The target is an HTH LytTR-type domain-containing protein from Paenibacillus.

Target sequence: MKLYLLDSHGDPVWVAIEEICLISPTMKGPAFTAKNGHVYTYPHTMEQLVRHFEDYGFRRLDRNAIANLNAAKEYDPVQRKLVFDAQGEEGNGEMLYATVSVANEAKVKHMIVREYGDPSSAYSAA

Starting minibinder: MTNKELVEKLRKELKEKIKEAKKSPHYKELKLVLTQARPVINEMGRINKAIEKGEGDKEELQAKFNRHASAAKDPAEKYEEILNR

Modelled complex:
Amino acid sequence: MKLYLLDSHGDPVWVAIEEICLISPTMKGPAFTAKNGHVYTYPHTMEQLVRHFEDYGFRRLDRNAIANLNAAKEYDPVQRKLVFDAQGEEGNGEMLYATVSVANEAKVKHMIVREYGDPSSAYSAA
Amino acid sequence: MTNKELVEKLRKELKEKIKEAKKSPHYKELKLVLTQARPVINEMGRINKAIEKGEGDKEELQAKFNRHASAAKDPAEKYEEILNR
């Protein structure tokens, strides 16, 4: 599926949904950050489209972030960041990431790379 | 055809296609395509209103309007493809 988005000049572009990593709110409406580091905008509310995004692996991970789990590389449970294999904002060697609130961490725990530390333990007492 | 007439034509066609899609066995897919077409048409309307008010560079705004009108062909073609399966 391709999405109608606006580039930085306000010109139309059709972007494959698989290329989108992260959707974030901005003053000008939702921003769509792609694997190539480009940021697109959407000139309309997303209410009807959001339902279809779940079918493509998108989940809300924070008040300010809807992330494509199918585009994500791994979850860092120490910093609570879902990391994408894409350049971050300035390309200073930082990878693009989405923050994960405590309430949403269960959605991404299966994406922890075991080399980073302890496996998910059972539970502690209530 | 004026910019305003084109926007009005496309909005009318969108309404007619919504009614047609509800009768199709492919309604779910057709609805998704039409939901993506609406913001293209709405952006065309916004650009044309800016032109009518003299806001900004008329030639640049007309070119942007035309690029959006061209982009509207993609969902129209996809709609016909799905409808005729």

Every verdict on binding comes from a predicted interface, so structures and outcomes alike are computed rather than measured.

## Mutant 1

Does p.Lys64His/p.Arg67Lys/p.His68Leu strengthen the starting binder's hold on the target?

Prediction: No, binding gets much weaker. These helix 3 residues originally supply a hydrogen bond to the target's His9 backbone, a salt bridge to its Asp11 and a hydrogen bond to its Tyr4, respectively. Leucine cannot make that last bond, but the mutant has no reliable pose to show which change matters. The starting design remains the template, the best design so far.

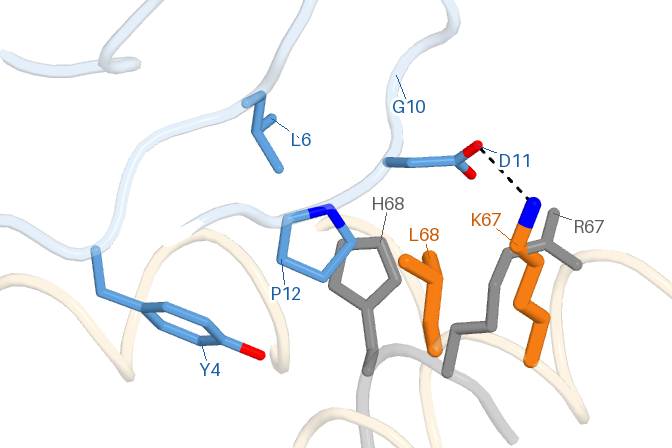
Binder mutations p.His68Leu/p.Arg67Lys, with old side chains in gray, new ones in orange, and target residues including Tyr4, Asp11 and Pro12 in blue. The close-ups each come from a single predicted structure, whose polar contacts are dashed; some don't hold up in repeat predictions, and the text doesn't count them.

## Mutant 2

Is p.Leu32His/p.Asp74Ile a poorer binder than the template?

Prediction: Yes, a poorer binder. In helix 2, His32 keeps leucine's contact with target Met1 but trades target His52 for a hydrogen bond to Tyr56. In helix 3, Ile74 still touches target Trp14 but loses aspartate's hydrogen bond to it. Either loss could be responsible.

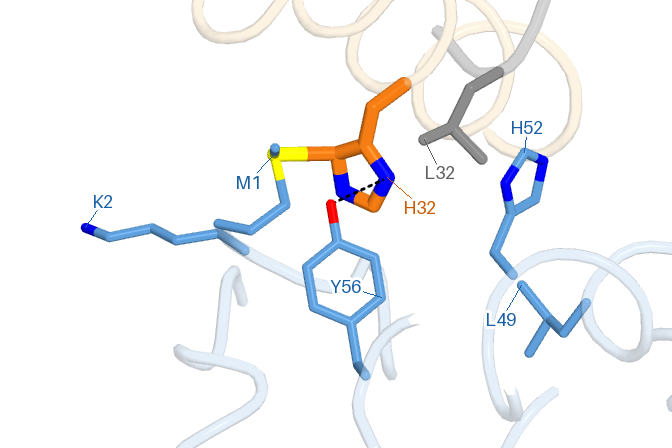
Mutation p.Leu32His near target Met1, His52 and Tyr56.

## Mutant 3

Does p.Ala71Tyr bind the target less well than the template?

Prediction: Yes, far less well. The binder's Ala71, in helix 3, rests against target Pro12 and makes a backbone hydrogen bond to target Trp14. The mutant cannot be placed with confidence, suggesting that this pose leaves no room for a large ring.

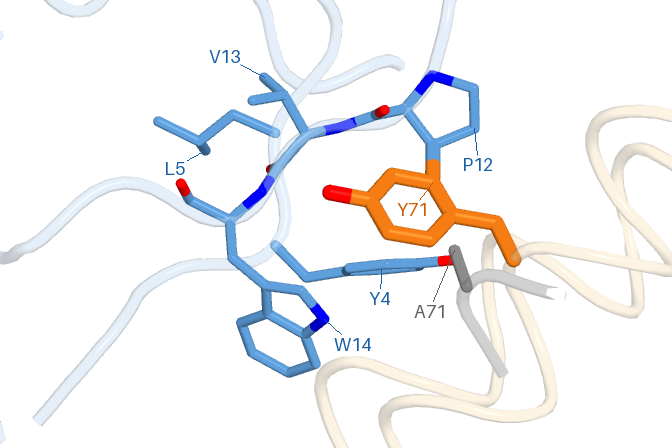
Mutation p.Ala71Tyr near target Tyr4, Pro12 and Trp14.

## Mutant 4

Would p.Glu43Ala be a stronger or a weaker candidate for binding?

Prediction: Much weaker, it seems. The binder's Glu43, in helix 2, only grazes target Tyr4, Leu6 and Pro43, yet no dependable complex emerges with alanine. Such light contacts do not explain the loss.

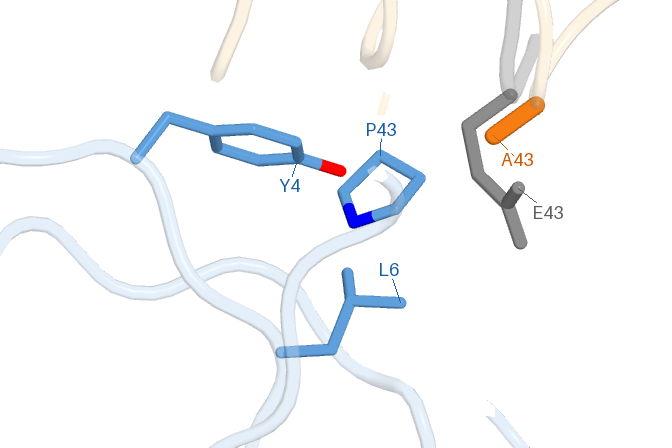
Mutation p.Glu43Ala near target Tyr4, Leu6 and Pro43.

## Mutant 5

Is complex formation favoured or disfavoured by p.Val40Glu/p.Pro75Ile?

Prediction: Strongly favoured. Where Val40 of helix 2 lay against target Tyr4 and Trp14, Glu40 hydrogen-bonds to target His44. In helix 3, Ile75 keeps proline's contact with target Trp14 and adds Tyr4. The pose shifts: binder Lys28 reaches target Asp55 and Tyr56, binder Glu29 meets target Met1, and binder Lys64 releases target His9.

A carboxylate is a good partner for histidine, while isoleucine can cover aromatic rings and suits a helix better than proline, so either mutation may contribute. Both enter the template.

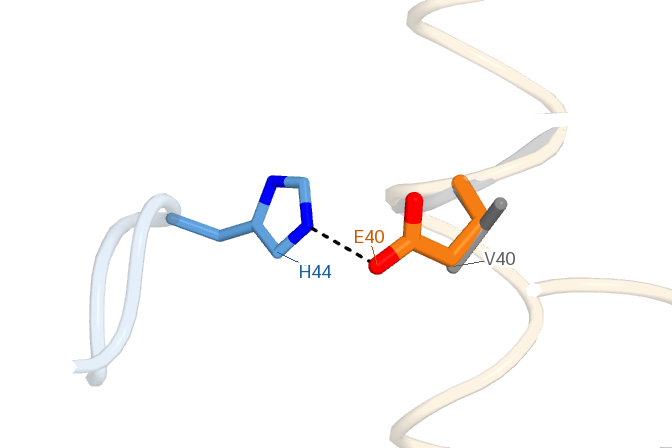
Mutation p.Val40Glu near target His44, with the earlier binder overlaid on the mutant's pose.

## Mutant 6

Does p.Arg38Glu/p.Ala71Tyr strengthen the binder's hold on the target?

Prediction: No, binding stays roughly where it was. Binder position 38, in helix 2, makes no lasting contact with either charge. Tyr71 keeps alanine's contact with target Tyr4 and adds Pro12, so the shifted pose apparently has room for the ring. Neither mutation is kept.

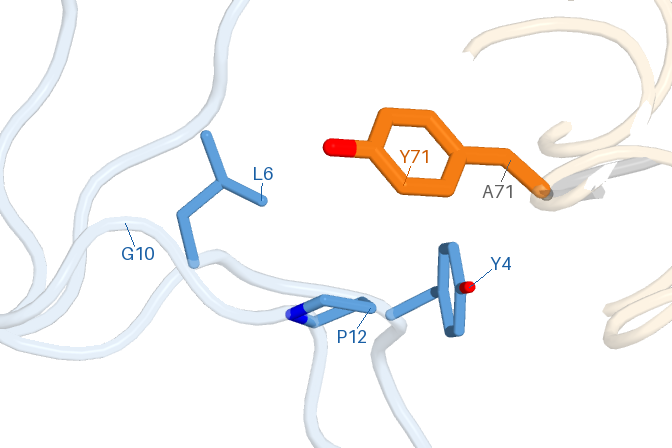
Mutation p.Ala71Tyr near target Tyr4, Leu6 and Pro12.

## Mutant 7

Is p.Glu29Ala/p.Leu32Phe/p.Glu40Pro a poorer binder than the template?

Prediction: Yes, a far poorer one. Along helix 2, Ala29 loses target Met1, Phe32 exchanges target Leu3 for Leu49 and Phe53, and Pro40 touches target Tyr4 instead of bonding to His44. The binder's Lys28 and Lys31 also lose their contacts. The bulky ring may displace the helix, or proline may distort it.

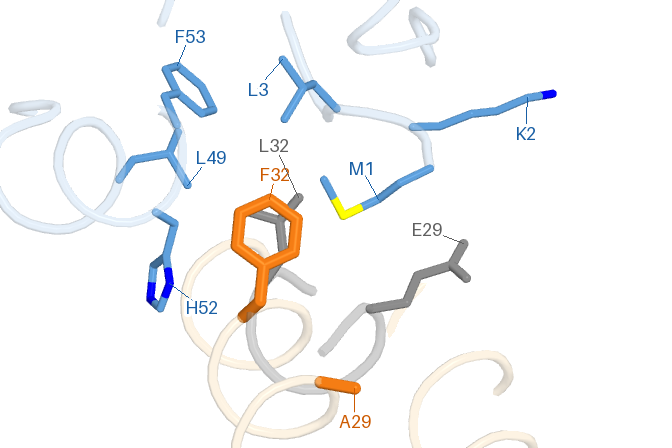
Mutations p.Leu32Phe/p.Glu29Ala near target Met1, Leu49, His52 and Phe53.

## Mutant 8

Does p.Lys28Val/p.Gln36Ile bind less well than the template?

Prediction: Yes, much less well. In helix 2, Gln36 hydrogen-bonds to the target backbone at Lys2 and Tyr4, and Lys28 lies along target Asp55 and Tyr56. Isoleucine cannot make those bonds and valine lacks lysine's reach, either of which might explain why no convincing pose appears.

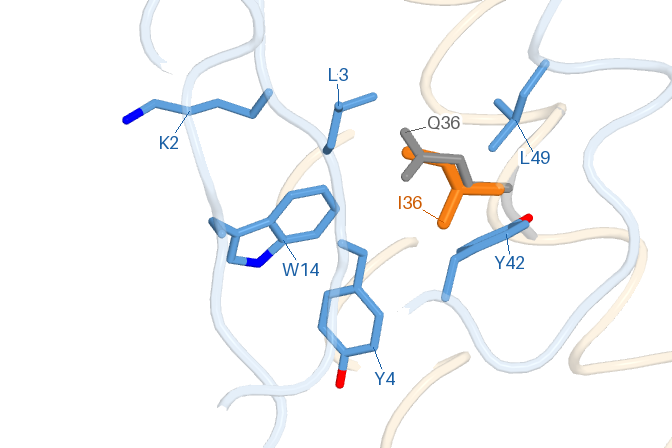
Mutation p.Gln36Ile near target Lys2, Leu3 and Tyr4, overlaid on the template's pose.

## Mutant 9

Would p.Lys31Phe/p.Gln36Lys be a stronger or a weaker candidate?

Prediction: Far weaker, it seems. The template's Lys31 leans on target His52, and its Gln36 amide can both donate and accept hydrogen bonds at the target backbone. Lysine can only donate, and would bring a charge near target Leu3 and Leu49. With the pose uncertain, though, Phe31 could also be at fault.

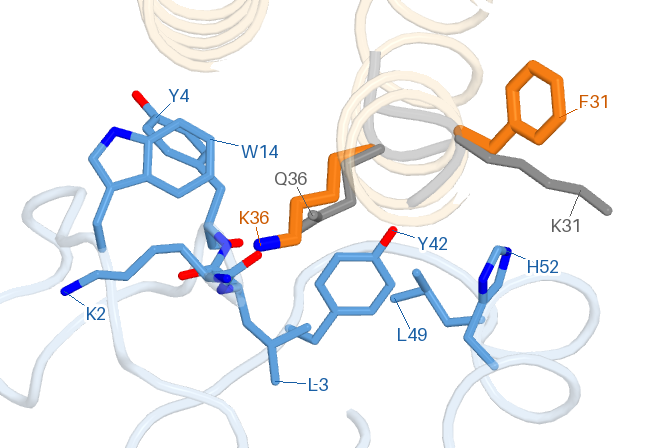
Mutations p.Gln36Lys/p.Lys31Phe near target Lys2, Tyr4 and His52, overlaid on the template's pose.

## Mutant 10

Is complex formation favoured or disfavoured by p.Leu32Gly/p.Glu40Tyr?

Prediction: Neither; formation is essentially unaffected. Gly32 gives up leucine's packing against target Leu3 and His52 and only brushes Met1. Tyr40 loses the hydrogen bond to target His44 but spreads over Tyr4, Pro43 and His44. The added packing may offset the losses, and the template stays unchanged.

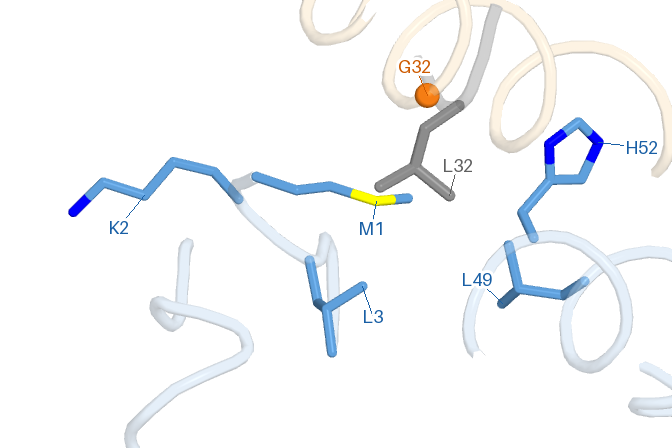
Mutation p.Leu32Gly near target Met1, Leu3 and His52.

## Mutant 11

Does p.Ala71Tyr alone strengthen the current template's hold on the target?

Prediction: No, binding stays about the same. Tyrosine again adds target Pro12 to the existing Tyr4 contact, and it is not kept. The same mutation is very damaging in the starting design, so tolerance for bulk here seems to depend on the pose.

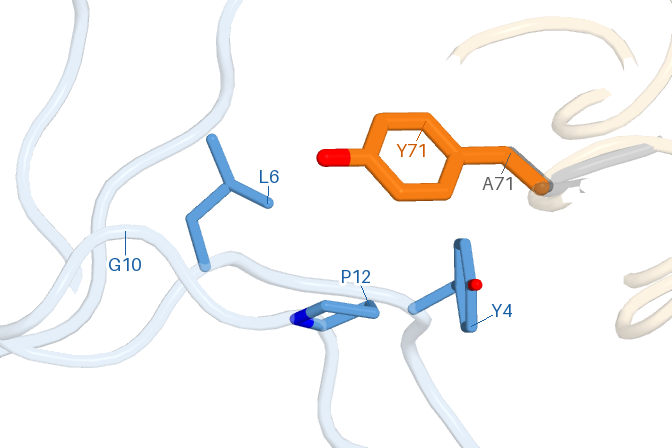
Mutation p.Ala71Tyr near target Tyr4, Gly10 and Pro12.

## Mutant 12

Is p.Leu32Pro/p.Ile75Glu a poorer binder than the template?

Prediction: Yes, much poorer. Two hydrophobic contacts are at stake: binder Leu32 against target Met1, Leu3 and His52, and binder Ile75 against target Tyr4 and Trp14. No trustworthy pose results, perhaps because proline disrupts helix 2 or because a charge suits the aromatic patch badly.

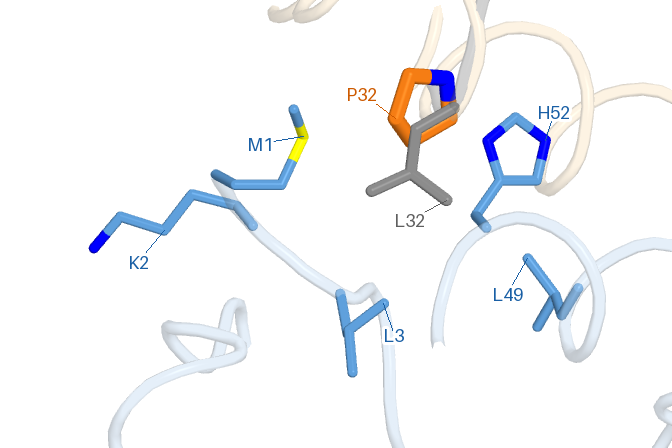
Mutation p.Leu32Pro near target Met1, Leu3 and His52, overlaid on the template's pose.

## Mutant 13

Does p.Asn48Gln bind less well than the template?

Prediction: No, about as well. Neither amide steadily touches the target from this helix 2 position, so the extra length probably has nothing to act on. The mutation is not kept.

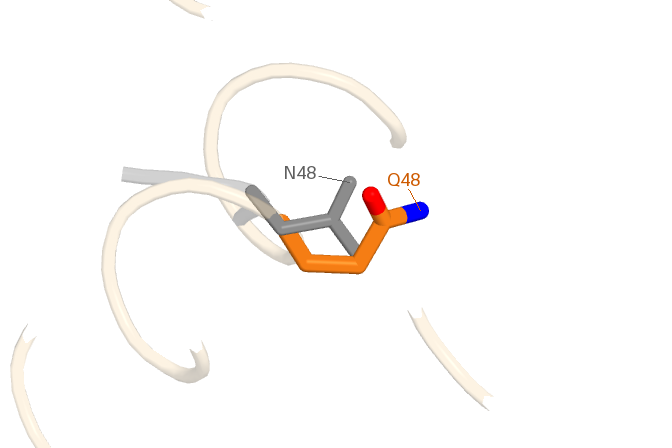
Mutation p.Asn48Gln, with no target residue close enough to draw.

## Mutant 14

Would p.Glu29Asn/p.Ala71Thr be a stronger or a weaker candidate?

Prediction: Much weaker, it seems. Asn29 retains target Met1 and gains a hydrogen bond to target Tyr56. Thr71 touches target Tyr4 as alanine does, but the binder's Ile75 loses that ring. Branched threonine may disturb the seating of helix 3, although the contacts hardly account for so large a drop.

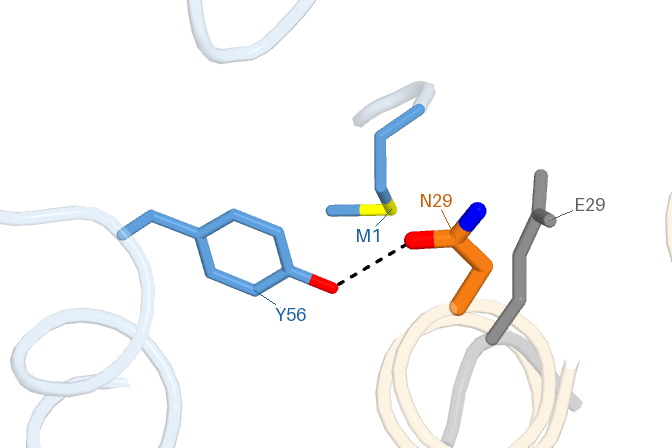
Mutation p.Glu29Asn near target Met1 and Tyr56.

## Mutant 15

Is complex formation favoured or disfavoured by p.Glu43Ile?

Prediction: Strongly disfavoured. The binder's Glu43 only skims target His44, yet isoleucine, like alanine earlier, leaves no credible pose. The glutamate's charge or polarity may matter in a way that direct contacts do not reveal.

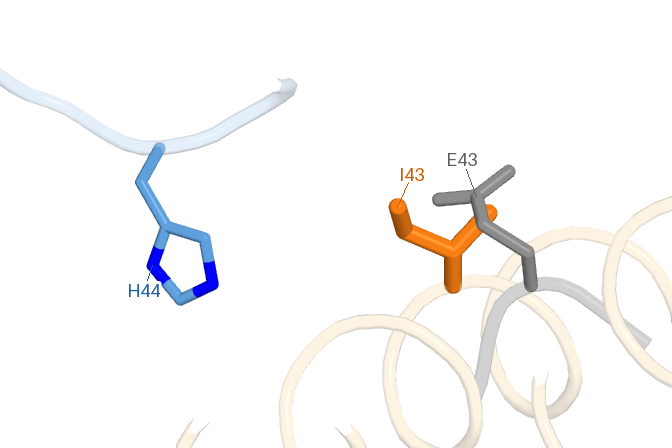
Mutation p.Glu43Ile near target His44.

## Mutant 16

Does p.Leu32Val strengthen the binder's hold on the target?

Prediction: Yes, it strengthens binding. Valine keeps target Met1 and His52 while letting go of Leu3. Nearby, binder Gln36 gains packing against target Tyr4 and loses its contact with Leu3 and its bond to the Lys2 backbone. A shorter hydrophobic side chain may let helix 2 settle more comfortably. Val32 joins the template.

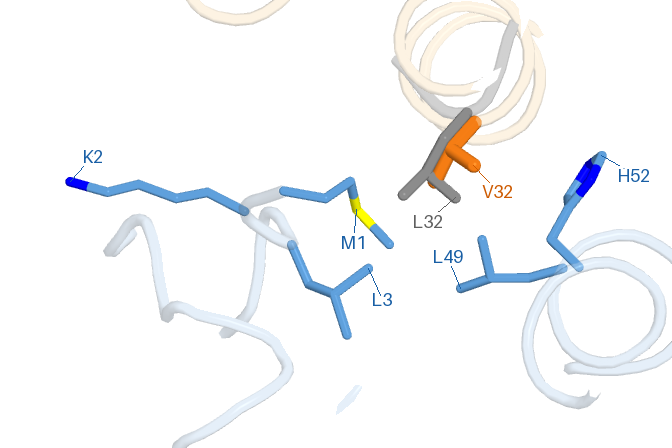
Mutation p.Leu32Val near target Met1, Leu3 and His52.

## Mutant 17

Is p.Pro39Asp/p.Ala71Tyr/p.Lys78Tyr a poorer binder than the template?

Prediction: No, it is a better binder. Asp39 keeps proline's contact with target His44 and adds a hydrogen bond to target Tyr42; removing proline may also steady helix 2. In helix 3, Tyr71 extends from target Tyr4 to Leu6 and Pro12, while Tyr78 retains target Trp14 and bonds to the target's Lys2 backbone. All three are carried forward, their separate contributions unresolved.

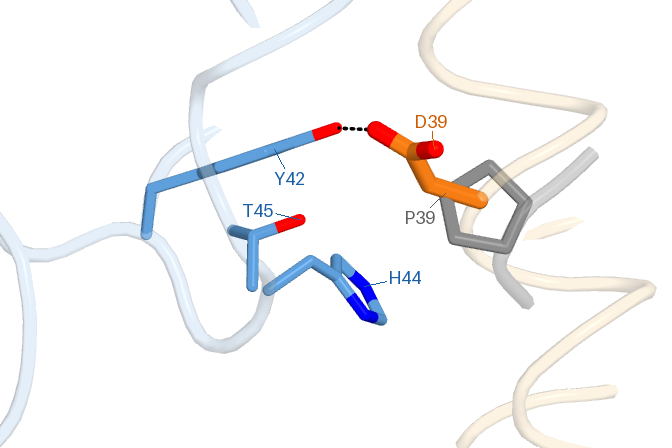
Mutation p.Pro39Asp near target Tyr42, His44 and Thr45.

## Mutant 18

Does the reversion p.Tyr78Lys bind less well than the template?

Prediction: No, about as well. Lysine loses the bond to the target's Lys2 backbone but still lies against its Trp14. Tyr78 stays in the template, though it appears dispensable. Since Tyr71 alone is neutral in mutant 11, the preceding gain may come from Asp39, by itself or with Tyr71.

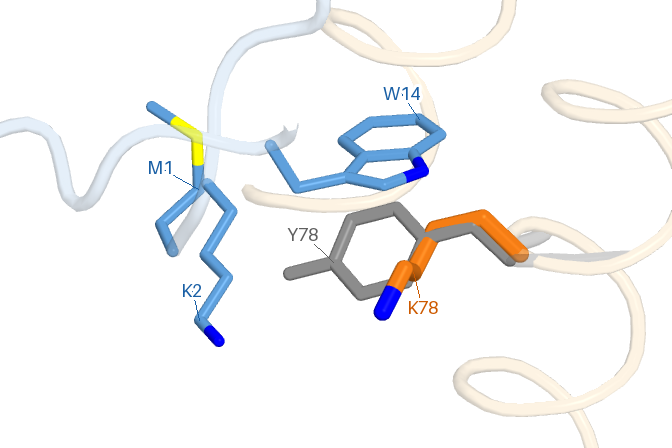
Mutation p.Tyr78Lys near target Met1, Lys2 and Trp14.

## Mutant 19

Would p.Lys31Gln/p.Thr35Phe/p.Glu40Ala be a stronger or a weaker candidate?

Prediction: Weaker, it seems. Each mutation removes a polar link from helix 2: Lys31's salt bridge to target Asp55, Thr35's hydrogen bond to target His52, and Glu40's to target His44. Binder Asn42 gains a hydrogen bond to target Glu47, but binder Asp39 also approaches that like charge, which may add repulsion.

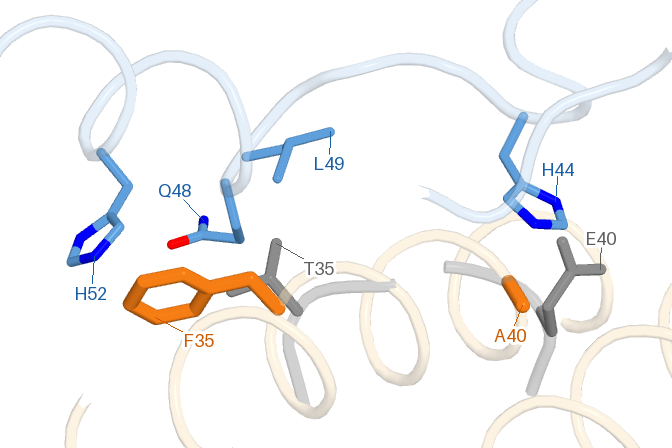
Mutations p.Thr35Phe/p.Glu40Ala near target His44, Gln48 and His52.

## What does this target want from a binder?

The best design is mutant 17, predicted to bind far better than the start. It carries p.Leu32Val/p.Pro39Asp/p.Val40Glu/p.Ala71Tyr/p.Pro75Ile/p.Lys78Tyr.

Final sequence: MTNKELVEKLRKELKEKIKEAKKSPHYKELKVVLTQARDEINEMGRINKAIEKGEGDKEELQAKFNRHASYAKDIAEYYEEILNR

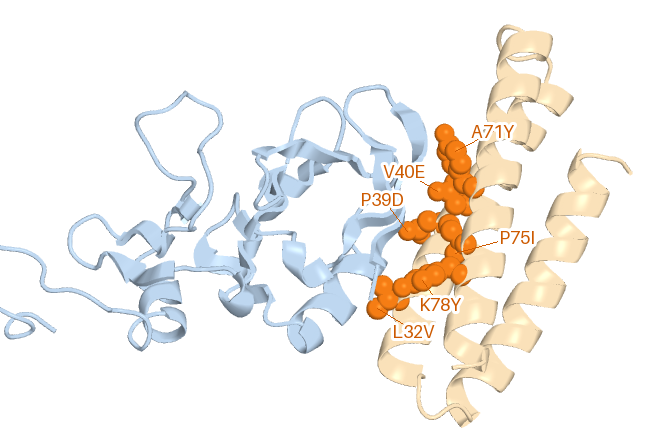
The final complex, with the target pale blue, the binder pale orange and side chains that differ from the start as orange spheres.

Along binder helix 2, the predictions favour mostly polar side chains around a compact hydrophobic one, Val32, which meets target Met1 and His52. Lys28 and Lys31 engage target Asp55, Thr35 bonds to target His52, and Gln36 bonds to the target's Tyr4 backbone. Asp39 and Glu40 offer carboxylates to target Tyr42 and His44, although tyrosine at 40 is tolerated alongside Gly32. Glu43 is worth keeping despite its modest contacts.

Along binder helix 3, they favour hydrophobic cover for the target's strand residues, with Ile75 on target Tyr4 and Trp14. Binder Asp74 adds a hydrogen bond to that tyrosine. Position 71 accepts tyrosine only in the shifted pose, and position 78 takes tyrosine or lysine.

The predictions argue against a nonpolar residue at binder position 43. On the less certain evidence of combined mutations, they also discourage replacing Gln36, putting proline at 32 or 40, placing a charge at 75, and stripping helix 2 of its polar links.